# Side-chain changes in a minibinder for a MarR regulator

Our target was a MarR-family DNA-binding transcriptional regulator from Paenibacillus.

Target sequence: MPEQGYLEMEQSFRQLLRKMSNEWTKYVDRSFSKSQFLILEKLVKEGPQKVSSLAEALFITAGAITGMSDKLIAGGYAERIRTEEDRRVVFLDVTDKGREMVKVMSEYRLSIIKRMMQGLTDDDMTNMSRIFAHMIDNLDRGEGTAD

Starting minibinder: HSSSDMSPAEKMMRVFDTMFRLQMKLDQIEMKYDMLMDAKYGKDGKDGKDGKDGKDGKEKYMSDEEFERRFKKYLVPDFEEVARLLQELKELLQ

Every structure and every effect reported here came from computational prediction, and none from measurement.

## Trial 1: R21M

Relative to the incumbent, our starting design, R21M made the predicted interaction neither stronger nor weaker. R21, in the binder's first helix, had rested against target R109, and methionine only grazed that residue. Perhaps separating two positive charges offset the lost packing. The change was not kept.

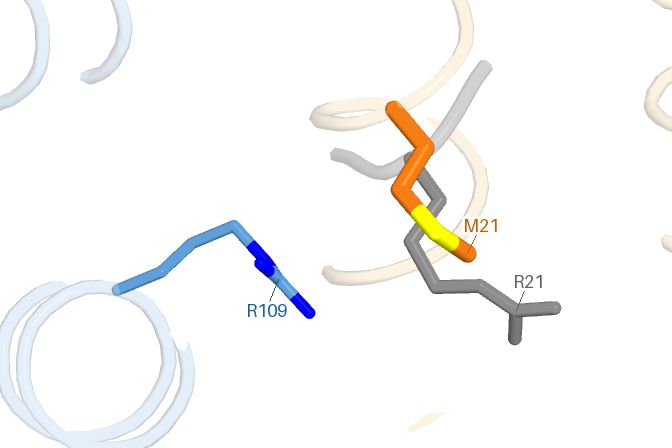
R21M beside target R109, with the old side chain in gray, the new one in orange and the target in blue. Throughout, dashed lines are the polar contacts of just the one model drawn; the discussion ignores those that don't recur across predictions.

## Trial 2: M24Y

Here was the call for M24Y: predicted binding was down. One turn along the helix, methionine had packed against target W24. Tyrosine kept that contact, reached target F37 and E41, and hydrogen-bonded to E41. But binder D27 lost its hydrogen bond to target S21, so fitting the ring may have disturbed its surroundings. Methionine stayed.

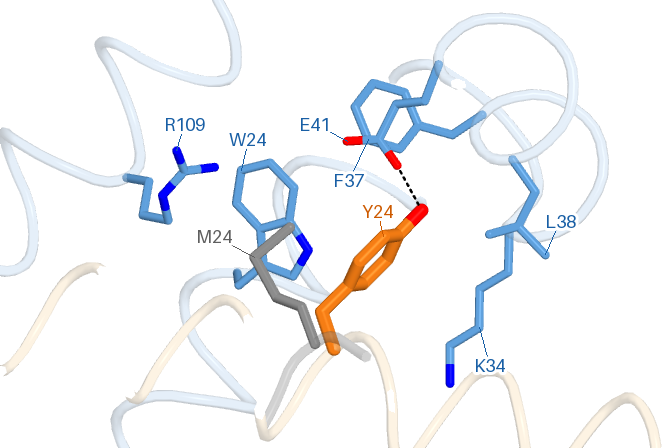
M24Y with target W24, F37 and E41.

## Trial 3: F16Y+D17T+M35I

F16Y+D17T+M35I rendered the binder far less potent in the prediction. All three positions lay in the first helix. F16 had sat against target I113, M116 and M117, D17 had formed a salt bridge with target R109, and M35 had touched target L58 and F59.

The variant could not be placed reliably, so we had no new contacts to read. A hydroxyl in a greasy patch, a lost charge and two β-branched residues in a helix were all plausible culprits. The set was discarded.

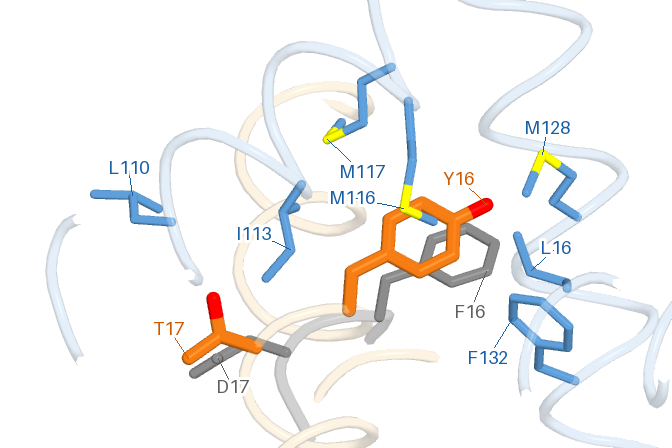
F16Y and D17T with target L110, I113, M116 and M117.

## Trial 4: F20W

Compared with the incumbent, F20W made the computed interaction much weaker. Binder F20 had nestled among target M20, W24, R109, I112 and I113. With tryptophan, no trustworthy arrangement of the complex emerged. The larger ring was probably too much for that space, and phenylalanine remained.

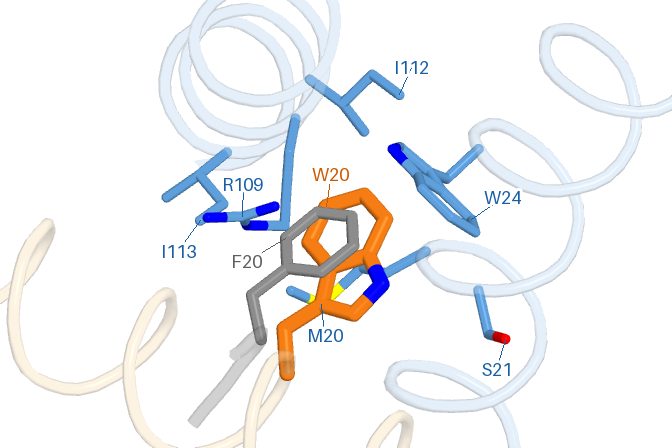
F20W among target M20, W24, R109, I112 and I113.

## Trial 5: M13F+Y74H

The call for M13F+Y74H was that predicted binding went up. In the first helix, phenylalanine kept methionine's contacts with target L110, I113 and K114 and added M117. In the second, histidine lay against target E56, A57 and F59 as tyrosine had, though without the hydrogen bond to E56. Elsewhere, binder F16 reached target M128, and binder K32 and L75 met target F59.

Fuller hydrophobic packing at position 13 was an appealing explanation, but neither change was tested alone. The pair became the new incumbent.

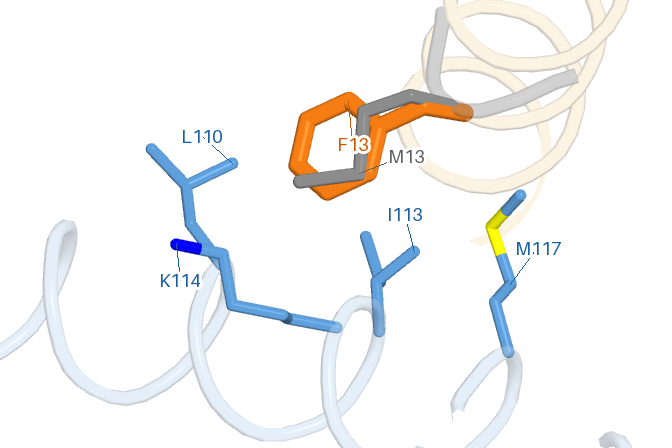
M13F with target L110, I113, K114 and M117.

## Trial 6: M12N

M12N left the binder far less potent, as modelled. Binder M12 had fitted among target M125, M128, S129 and F132, a largely nonpolar group. The asparagine variant had no dependable docked structure. A short, polar amide presumably could neither fill that space nor find enough hydrogen-bond partners there. Methionine was retained.

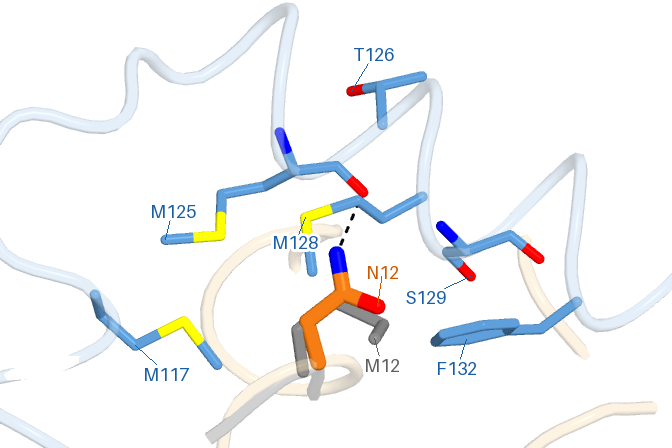
M12N with target M125, M128, S129 and F132.

## Trial 7: M31F

Against the incumbent, M31F strengthened the predicted interaction. Both side chains, well along the first helix, packed on target K34 and L38, so the contacts alone did not explain the gain. A flat, rigid ring may have covered the leucine and the lysine's hydrocarbon stem better than flexible methionine did. This single change joined the incumbent.

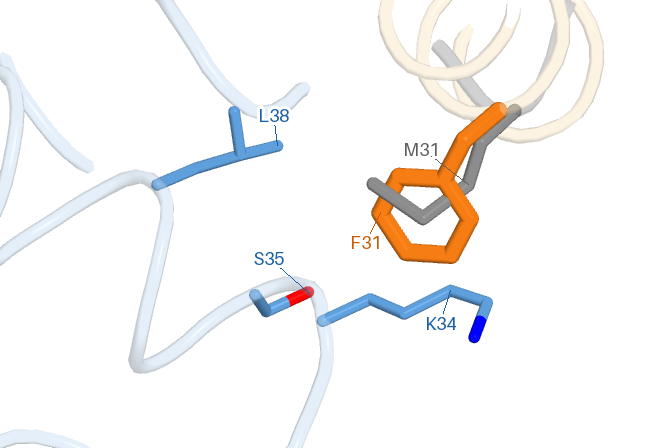
M31F with target K34, S35 and L38.

## Trial 8: A9R+M24I+R70L

For A9R+M24I+R70L, the call was that computed binding rose. Alanine, near the start of the first helix, had hardly reached the target. Arginine hydrogen-bonded to the backbone of target M117 and L120, formed a salt bridge with D122 and lay along M125. Binder I24 kept the contact with target W24 but gave up one with R109. Binder L70, in the second helix, packed on target E56 and F59 as arginine had, while binder K32 slipped off F59.

Arginine suits a site that offers both backbone carbonyls and an acid, so R9 was the likeliest contributor, although no variant isolated it. All three changes were carried forward.

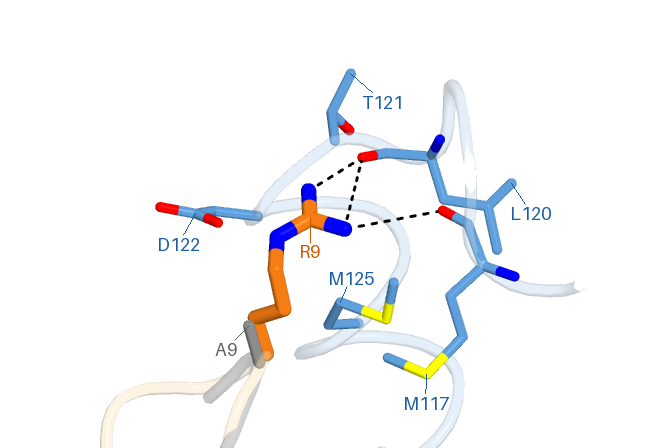
A9R with target M117, L120, D122 and M125.

## Trial 9: F20W

F20W, now on the updated incumbent, again made the binder far less potent in the prediction. This time we had a structure to inspect. Tryptophan touched target M20, W24, R109, I112 and I113, as phenylalanine had, and missed only S21. Such similar contacts hardly accounted for the drop, and crowding remained our best guess. The change was dropped.

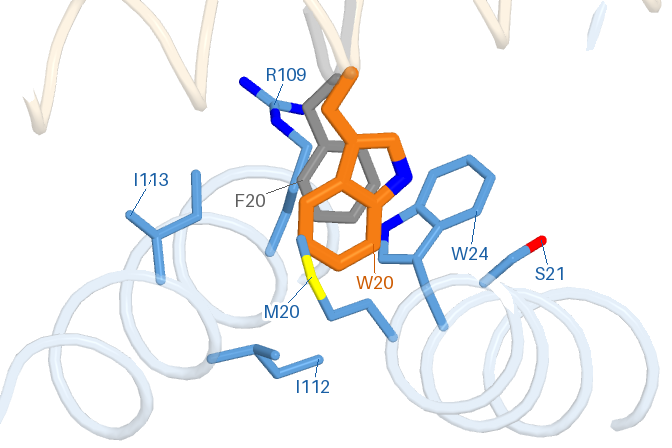
F20W with target M20, S21, W24, R109, I112 and I113.

## Trial 10: K32L+D38Q

Relative to the incumbent, K32L+D38Q left the modelled interaction about as strong as before. Lysine, late in the first helix, had touched target L38, and leucine extended that to L58 and F59. Binder position 38 made no lasting contact either way. Meanwhile, binder R9 lost its hydrogen bond to the backbone of target M117. The added packing brought no net gain, and neither change was kept.

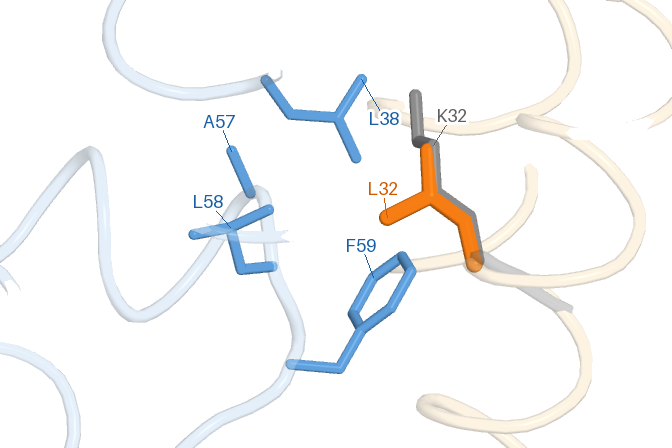
K32L with target L38, L58 and F59.

## Trial 11: D27E

Here was the call for D27E: predicted binding was flat. Both acids hydrogen-bonded to target S21 from the middle of the first helix, and binder K32 regained target F59. The site apparently accepted a carboxylate at either length. Aspartate stayed.

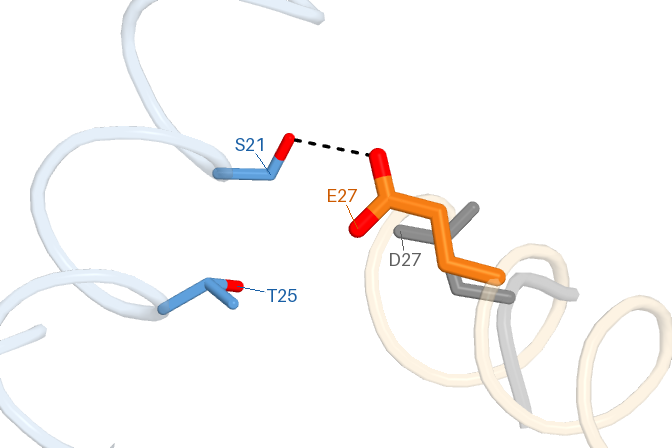
D27E with target S21 and T25.

## Trial 12: M35Q+E68D

M35Q+E68D rendered the binder neither more nor less potent, as computed. By now, binder M35 only brushed the target. Glutamine hydrogen-bonded to the backbone of target L58 and packed on F59, while binder position 68, in the second helix, had no stable partner before or after. Binder P8 also picked up target T126, and binder K32 met target F59. The new hydrogen bond may merely have replaced one to water. The incumbent stood.

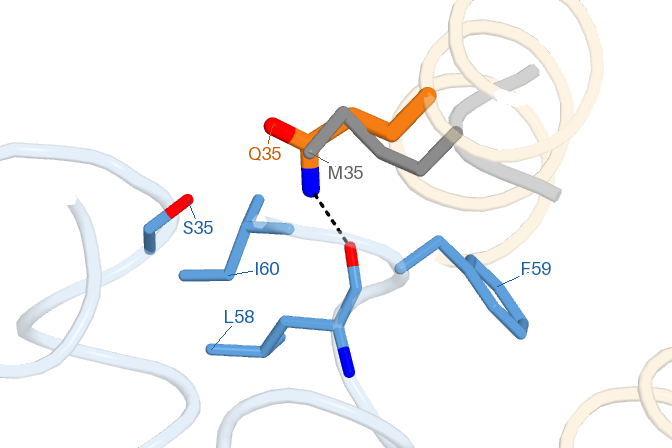
M35Q with target S35, L58, F59 and I60.

## Trial 13: F20A

Set against the incumbent, F20A made little difference to the predicted interaction. Yet of all the ring's partners, alanine kept only target R109. Binder Q23 gained target S21 and binder P8 gained target T126, but those additions did not obviously explain the tolerance.

Remember that tryptophan had been costly here twice. The position seemed to have an upper size limit without needing the ring, so a well-surrounded residue was not necessarily an essential one. Phenylalanine remained.

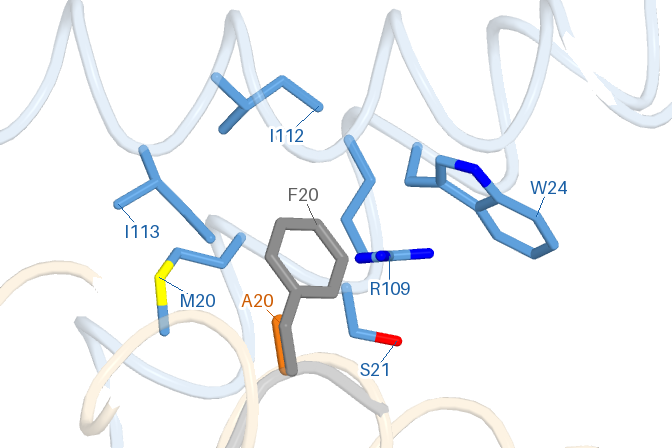
F20A with target M20, W24, R109, I112 and I113.

## Trial 14: F16L+M37L+G48A

The call for F16L+M37L+G48A was that modelled binding held level. Binder F16 had packed on target M116, M128 and F132, and leucine settled instead against I113, M116 and M117. Binder positions 37, in the first helix, and 48, in the loop, had no steady contacts. Binder R9 lost its hydrogen bond to target M117. The hydrophobic patch seemed able to take either nonpolar shape, and the incumbent was unchanged.

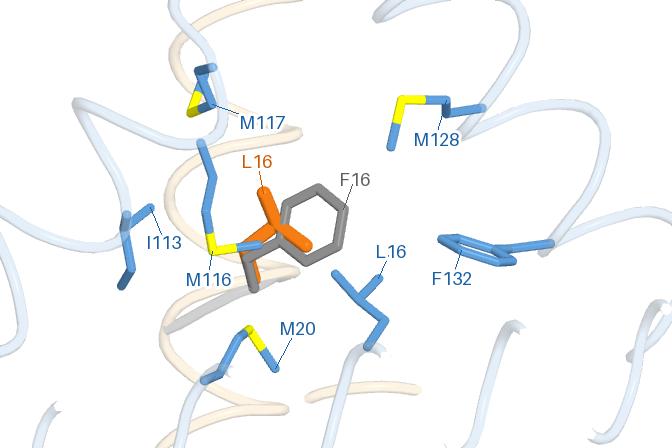
F16L with target I113, M116, M117, M128 and F132.

## Trial 15: M12Y

M12Y rendered the binder far less potent by prediction. Tyrosine kept methionine's packing on target M128, S129 and F132 and added hydrogen bonds to the backbone of M128 and S129, but lost M125. Together with the asparagine result, this suggested a pocket suited to a flexible, nonpolar chain, where hydrogen bonds could not make up for a poor fit. Methionine stayed.

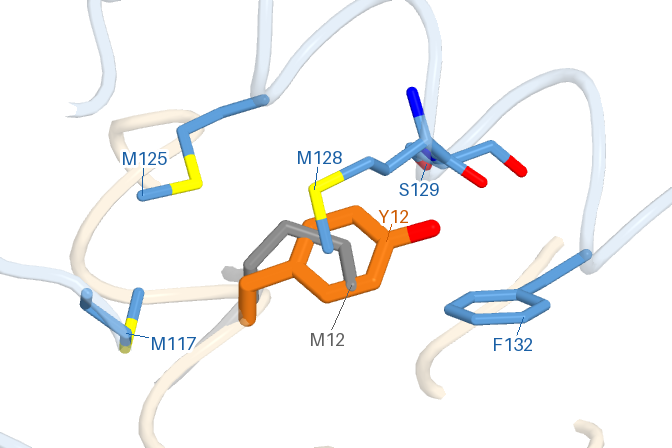
M12Y with target M125, M128, S129 and F132.

## Trial 16: D17Q+M35Y

Relative to the incumbent, D17Q+M35Y greatly weakened the predicted interaction. Glutamine packed on target L110 and I113 but gave up aspartate's salt bridge to R109. Tyrosine leaned on target F59, which methionine had only skimmed.

The effects spread. Binder Q28 lost target L38 and its hydrogen bond to E41, binder R21 left target R109, and binder E66 came near the like-charged target E56. New contacts from binder I24 and K32 evidently did not compensate. The missing salt bridge was a natural suspect, though the bulky tyrosine could have shared the blame. Neither change was kept.

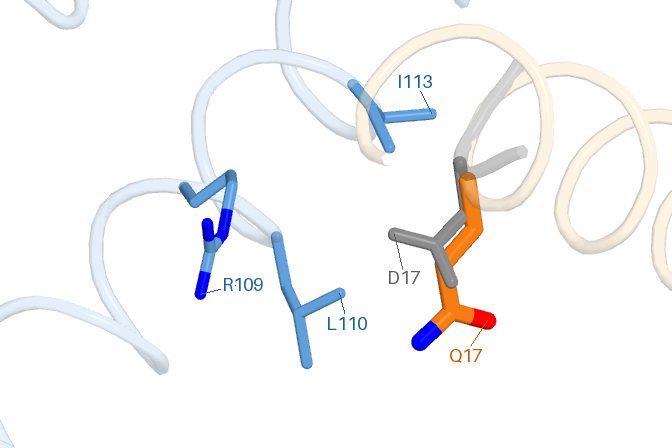
D17Q with target R109, L110 and I113.

## Trial 17: K32L+M35Q

For K32L+M35Q, the call was that computed binding stayed flat. Leucine again added target L58 and F59 to lysine's contact with L38, and glutamine again replaced methionine's glancing touch with a hydrogen bond to the backbone of target L58. This end of the first helix seemed to offer little reward for extra contacts. The incumbent remained.

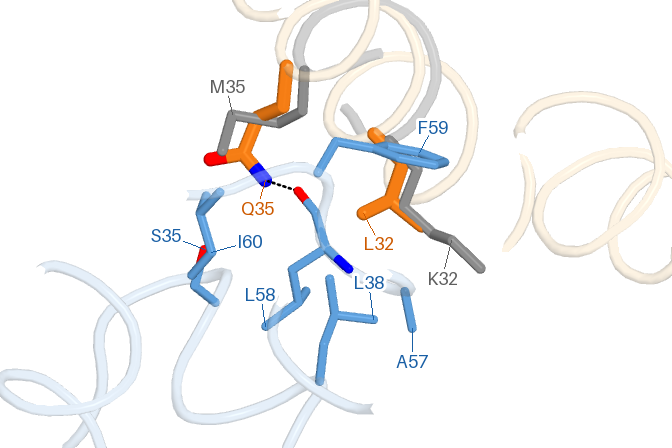
K32L+M35Q with target L38, L58, F59 and I60.

## Trial 18: D17P

D17P left the binder much less potent in the prediction. Aspartate had paired with target R109 and packed on I113, and the proline variant could not be positioned with confidence. Proline removes the charge and also lacks the backbone NH that a helix needs, so this trial could not separate a lost salt bridge from a distorted helix. Aspartate stayed.

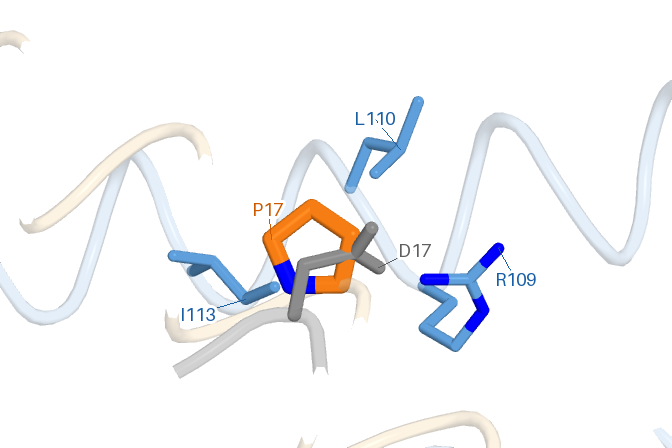
D17P, laid onto the earlier design's pose, with target R109, L110 and I113.

## The final design

The best design overall was the incumbent from trial 8, carrying A9R+M13F+M24I+M31F+R70L+Y74H. Its predicted binding was far better than that of the start, and its interface was modelled with confidence.

Final sequence: HSSSDMSPREKMFRVFDTMFRLQIKLDQIEFKYDMLMDAKYGKDGKDGKDGKDGKDGKEKYMSDEEFERLFKKHLVPDFEEVARLLQELKELLQ

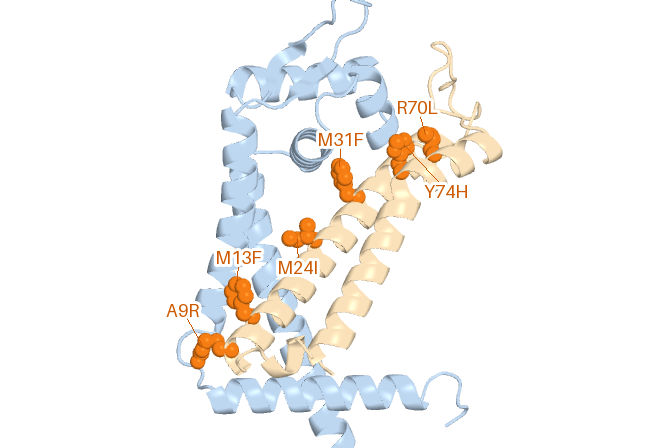
The final complex, with the target in pale blue, the binder in pale orange and the changed side chains as orange spheres.

## What this target wanted from a binder

The predictions favored a largely hydrophobic face on the first helix. Binder M12, against target M125, M128 and F132, was preferred over both alternatives tried. Beside it, position 16 accepted phenylalanine or leucine. Phenylalanine at binder position 31, over target K34 and L38, was the only isolated gain, while phenylalanine at 13 and isoleucine at 24 arrived in successful combinations.

Around that face, the predictions favored designs with complementary charges: binder R9 at target D122 and the nearby backbone, and binder D17 at target R109. Every variant lacking D17 fared far worse, though each had another possible cause. Either acid served at binder position 27, opposite target S21. From the second helix, binder R69 and K73 paired with target E56, while binder L70, H74 and L75 covered target F59.

The changes to avoid, by these predictions, were asparagine or tyrosine at binder position 12, proline at 17, tryptophan at 20 and tyrosine at 24. Extra contacts at 32 and 35 brought no evident gain, and position 20 tolerated even alanine. How well a side chain suited its site appeared to matter more than how many neighbors it touched.